User: The target is a BLUF domain-containing protein from Comamonadaceae: MSSPALECFFYHSVLADGQDAGCVSDIIRTARRFNAEHDITGVLVFDGEHFCQYLEGPAGPLGQLIGRLMMDPRHQGFMPLIHQPLQSPRRYAGWSMAFALLDDSAVLAPLLERDADTALGYLEEIQCKLDMA
The starting design is an 80-residue minibinder: SSEGIRLFFLENDDISDEGILIAVLILLAFKQLRRAKEQDPDKVEEVREELRFLLEALREVMNDPNVSPIIDRLMERVEQ
Where do they meet?

Model: The binder's first helix lies against the target's helical residues A21 to R32 and reaches F46 to G48. Its first strand runs beside target A98 to L101, near W95 and L130. Structures and outcomes here are all computed, not measured in an assay. Each variant is built on and compared with the incumbent, the best design so far.

User: What does A23Y do in the binder's first helix?

Model: Binder A23 just grazes target L101. The variant ranks lower, and the starting design stays. No reliable pose emerges, so the cause is uncertain, but there may be too little room for a tyrosine ring.

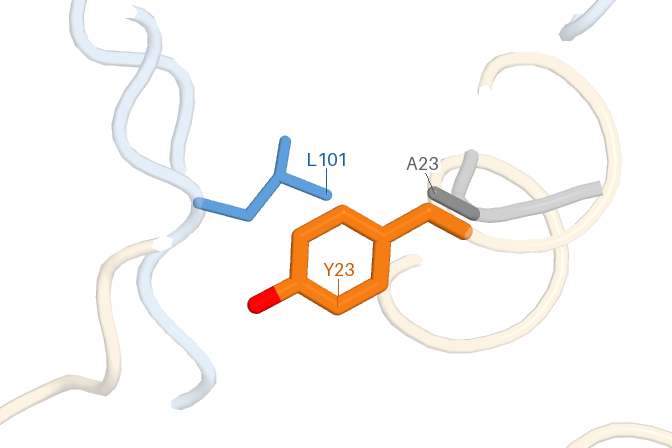
A23Y beside target L101, with the old side chain gray, the new one orange and target residues blue. Only one of the repeated predictions is pictured each time, with dashes for its possible hydrogen bonds; only those that persist from model to model count as bonds in the text.

User: And F9V, in the first strand?

Model: Binder F9 rests against target W95, A98 and L130. The edit is predicted to be neutral and is not kept. Valine retains only W95, suggesting that this design depends little on the ring's longer reach.

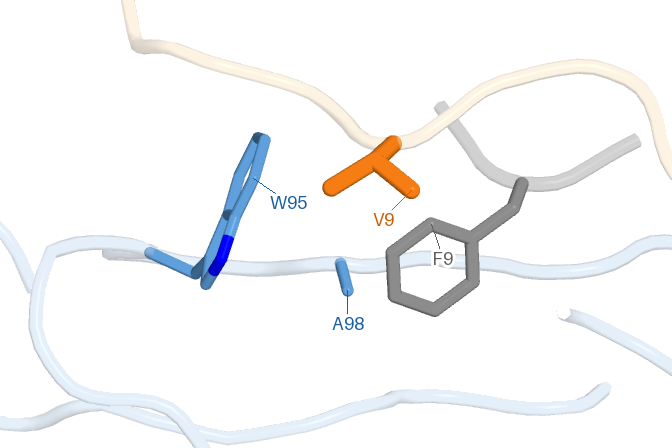
F9V with target W95 and A98, the old binder superimposed on the new pose.

User: How about I20P in the first helix?

Model: Binder I20 contacts target S25, I28 and R32. The variant ranks about level, so the incumbent stays. Proline keeps S25 and I28, while binder N12 loses its hydrogen bond to target R32 and binder F8 gains target W95 and M132. Proline may be tolerated because early helix positions need fewer backbone hydrogen bond donors.

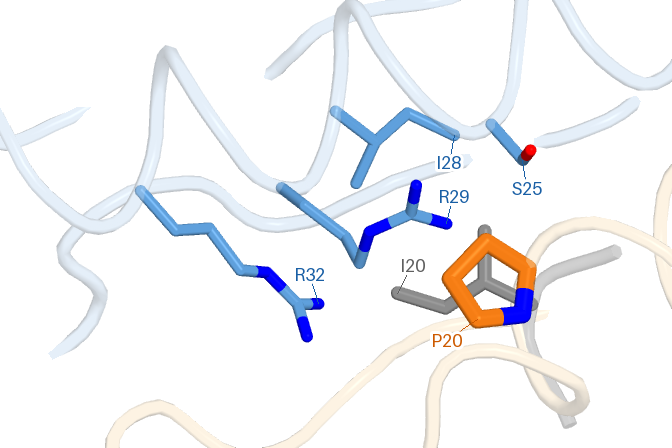
I20P with target S25, I28, R29 and R32.

User: What happens with R34L, further along that helix?

Model: Binder R34 hydrogen-bonds to the backbone of target D103. The edit is expected to make little difference and is dropped. Leucine cannot form that bond and only brushes D103, so the bond seems dispensable here.

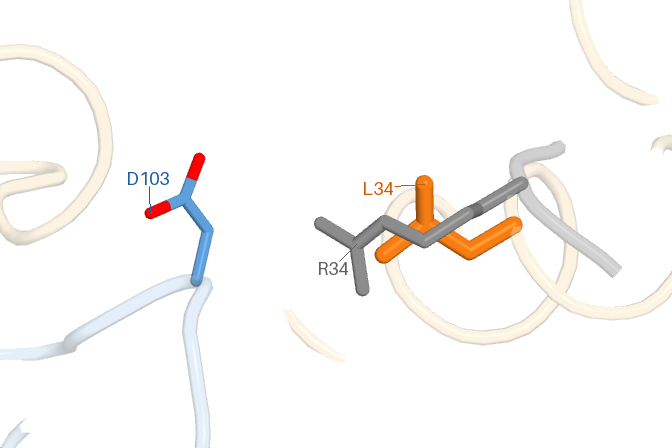
R34L beside target D103.

User: What about D17E?

Model: Binder D17, early in the first helix, forms a salt bridge with target R29. The prediction is neutral, and aspartate stays. Glutamate preserves the bridge, probably because the flexible arginine can meet an acid of either length.

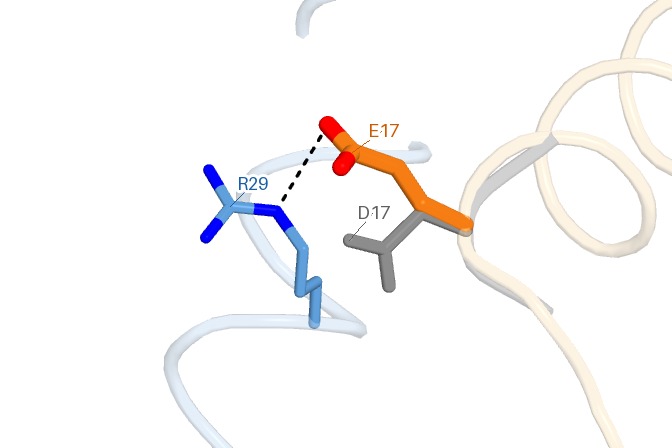
D17E beside target R29.

User: How does F9A fare?

Model: It removes the ring touching target W95, A98 and L130. This variant ranks about the same and is set aside. Alanine gives up those contacts but forms a backbone hydrogen bond with target F99, so strand pairing may offset the lost packing.

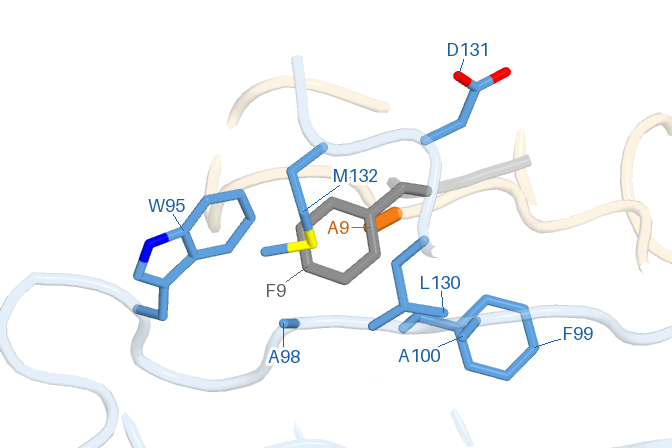
F9A with target residues including W95, A98, F99 and L130.

User: What does E11K do, in the loop after the strand?

Model: Binder E11 touches target W95 and hydrogen-bonds to target R32 through the backbone. The variant ranks higher and becomes the incumbent. K11 has no persistent target contact, but binder R6, I20 and I70 gain target K129, R29 and D131, respectively. The charge reversal might suit the acidic D131 region, though the contacts do not establish why it helps.

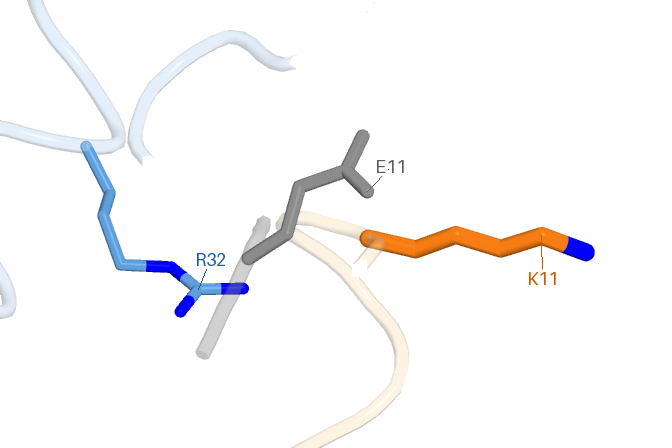
E11K with target R32, the old binder superimposed on the new pose.

User: And V24S, in the middle of the first helix?

Model: Binder V24 nestles against target A21, V24 and S25. The edit is predicted to be strongly deleterious and is discarded. No dependable pose remains. A small hydroxyl group is probably a poor substitute for valine's methyl groups on this largely nonpolar patch.

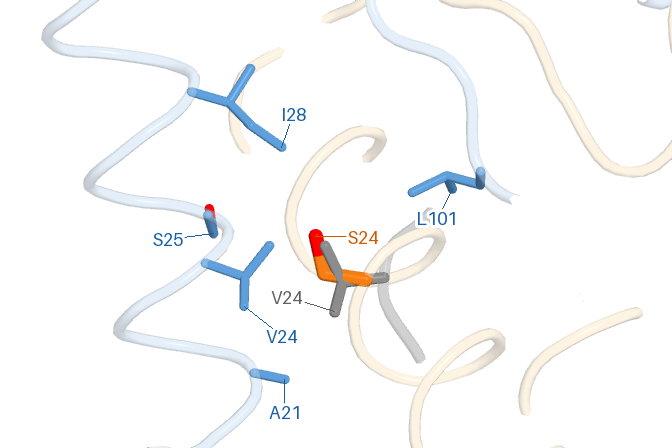
Binder V24S with target A21, V24, S25, I28 and L101.

User: What about L28F, a turn further on?

Model: Binder L28 touches only target A21. The edit is expected to help and joins E11K in the incumbent. Phenylalanine keeps A21 and adds target F46 and G48. Its larger, flat ring likely covers nonpolar surface that leucine cannot reach.

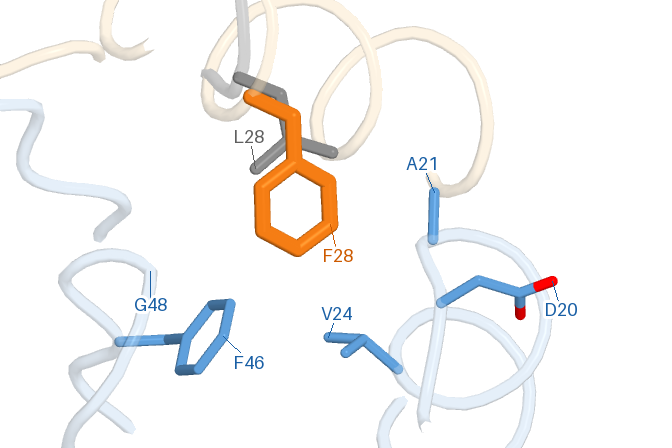
L28F with target D20, A21, V24, F46 and G48.

User: How does R6A compare?

Model: In the incumbent, binder R6 lies in the loop before the strand, against target L102 and L130. The variant ranks higher, so A6 is carried forward. Alanine only skims target L101, L102 and L130, and binder N12 and R34 lose polar links to target R32 and D104. Removing a long, charged side chain from among leucines may be favorable, but added contact does not explain the gain.

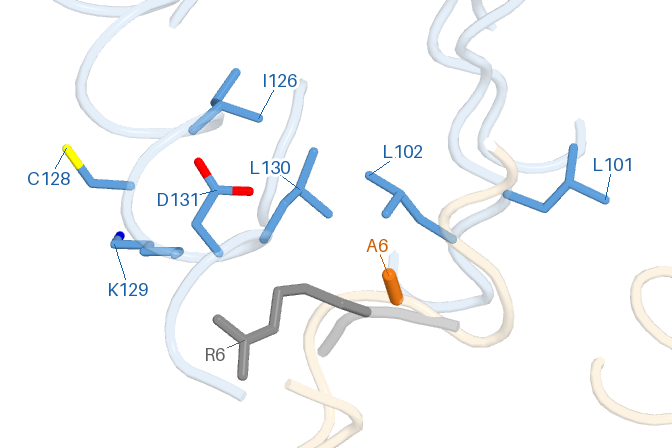
R6A with target residues including L101, L102, K129 and L130.

User: And I5S next door?

Model: Binder I5 leans on target V107 and K129. The edit is predicted to be neutral, and isoleucine stays. Serine makes only glancing contact with target D103, while binder A6 settles on target L130 and binder N12 regains its bond to target R32. These adjustments may compensate.

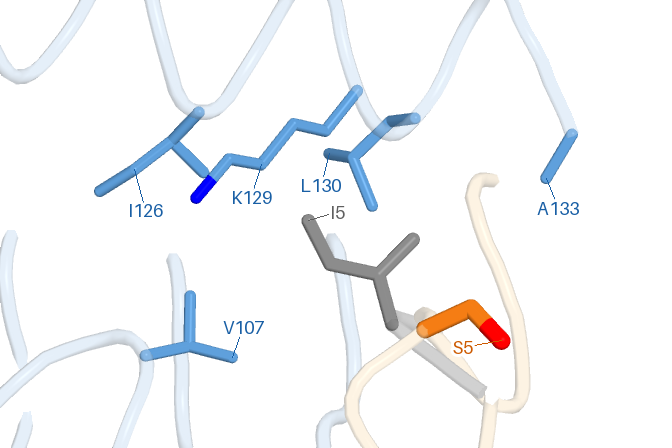
I5S with target V107, I126, K129, L130 and A133.

User: What does L10V do in the strand?

Model: Binder L10 both pairs its backbone with target F99 and lies against that residue. The edit is predicted to be beneficial and enters the incumbent. Valine keeps both interactions, while binder F9 gains F99, binder N12 bonds to target R32, and binder K31 touches target D47. Beta-branched valine favors strands, so it may steady the pairing.

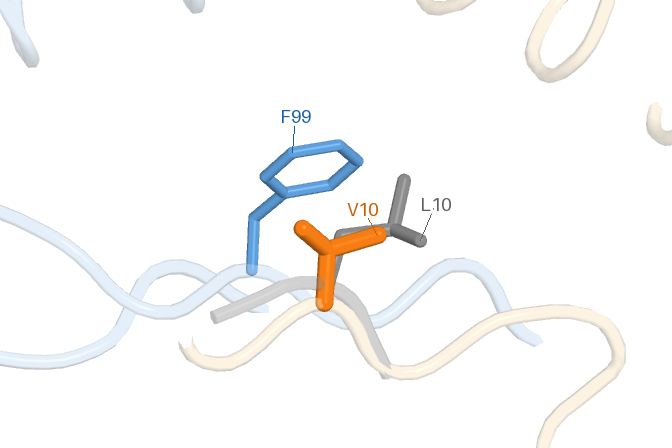
L10V beside target F99.

User: How about N12S in the following loop?

Model: Binder N12 has a backbone hydrogen bond to target R32. The ranking hardly moves, so the incumbent is unchanged. Serine retains the bond, as might be expected when the main chain supplies it.

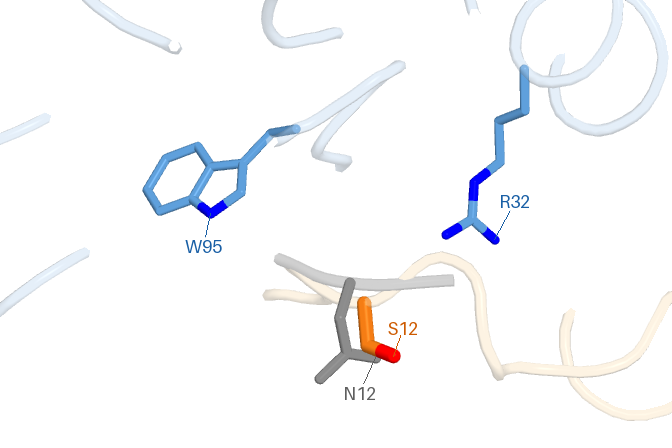
N12S with target R32 and W95.

User: And Q32E in the first helix?

Model: Binder Q32 has no lasting contact with the target. The variant ranks about even and is not adopted. Glutamate finds no partner either, so the added charge probably sits too far away to matter.

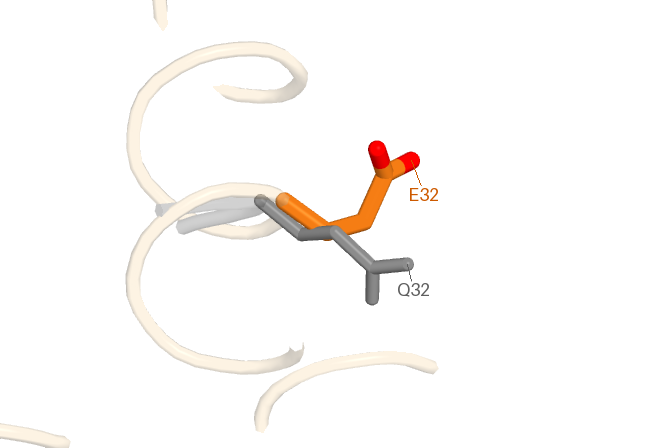
Q32E, with no target residue near enough to be drawn.

User: What does F9V do in the present incumbent?

Model: Binder F9 now contacts target A98, F99, A100 and L130. Here the edit is expected to hurt, and phenylalanine stays. Valine touches only target L130 and M132, and binder K31 loses its packing against target D47 and D103. Since valine and alanine are neutral in the starting design, the ring seems to matter once it is seated along the target strand.

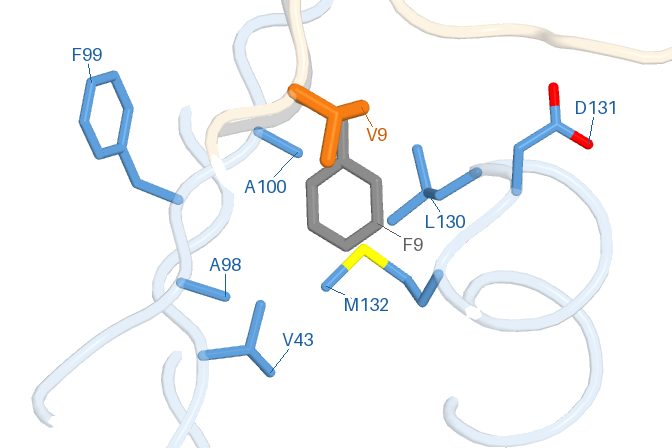
F9V with target residues including A98, F99, A100, L130 and M132.

User: What about V24R?

Model: Binder V24 sits against target A21 and V24. The variant ranks far lower and is discarded. It yields no trustworthy pose. Arginine is long and charged where serine is small and polar, so both results suggest a snug site that prefers a compact nonpolar group.

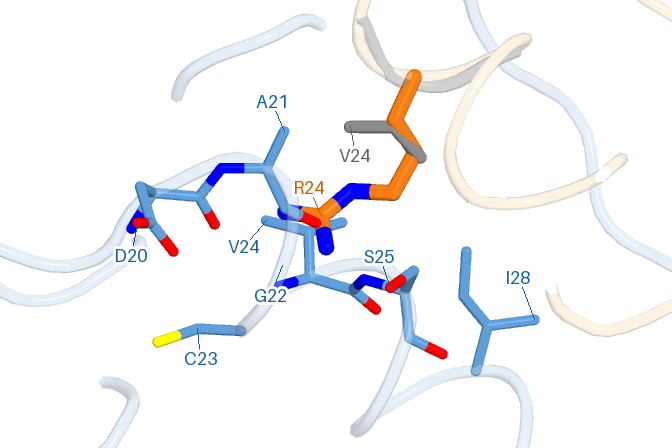
Binder V24R superimposed on the earlier design's pose, with target D20 to S25 and I28.

User: And L7H, in the strand?

Model: Binder L7 pairs its backbone with target L101 and touches target D103. The edit is predicted to be strongly deleterious, so leucine stays. Histidine contacts target L130 instead, and the pairing is lost. Binder F8 also loses its packing on target L101, and binder I5 leaves target K129 and L130. The polar ring probably displaces this end of the strand.

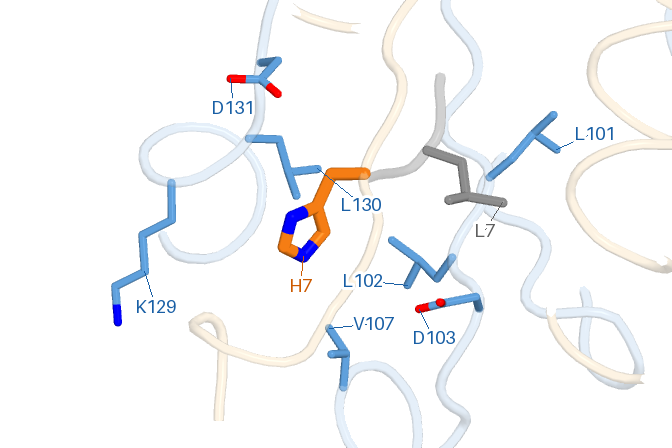
L7H with target residues including L101, D103 and L130.

User: Which design comes out best overall?

Model: R6A/L10V/E11K/L28F ranks far higher than the start and has a confidently predicted interface, though whether it really binds is unknown. In this model, binder K11 touches target W95 and forms a salt bridge with target D131.
Its sequence is: SSEGIALFFVKNDDISDEGILIAVLILFAFKQLRRAKEQDPDKVEEVREELRFLLEALREVMNDPNVSPIIDRLMERVEQ

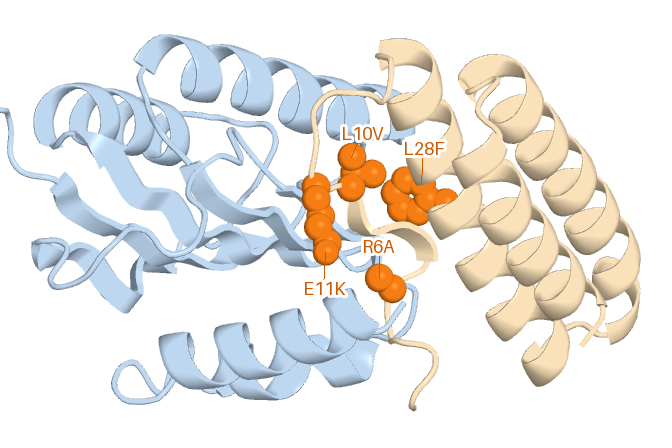
The whole final complex, with the target pale blue, the binder pale orange and side chains that differ from the start as orange spheres.

User: What does this target want from a binder?

Model: The predictions favor a paired strand alongside a helix with a nonpolar face. In the strand, binder L7 and F8 bond to the backbone of target L101, and binder V10 to that of target F99. Leucine is preferred over histidine at 7, valine over leucine at 10, and phenylalanine over valine at 9 once the ring lies along target A98 to A100. On either side, the predictions favor small alanine over arginine at 6 and lysine over glutamate at 11.

In the helix, they favor compact, nonpolar valine at binder position 24, against target A21 and V24, and an aromatic ring at 28 that reaches target F46 and G48. Either acid at 17 pairs with target R29. Binder positions 5, 12, 20, 32 and 34 tolerate the substitutions tried.

The largest predicted penalties come from polar or charged side chains at binder position 24 and from histidine at 7. A bulky ring at 23 is also best avoided.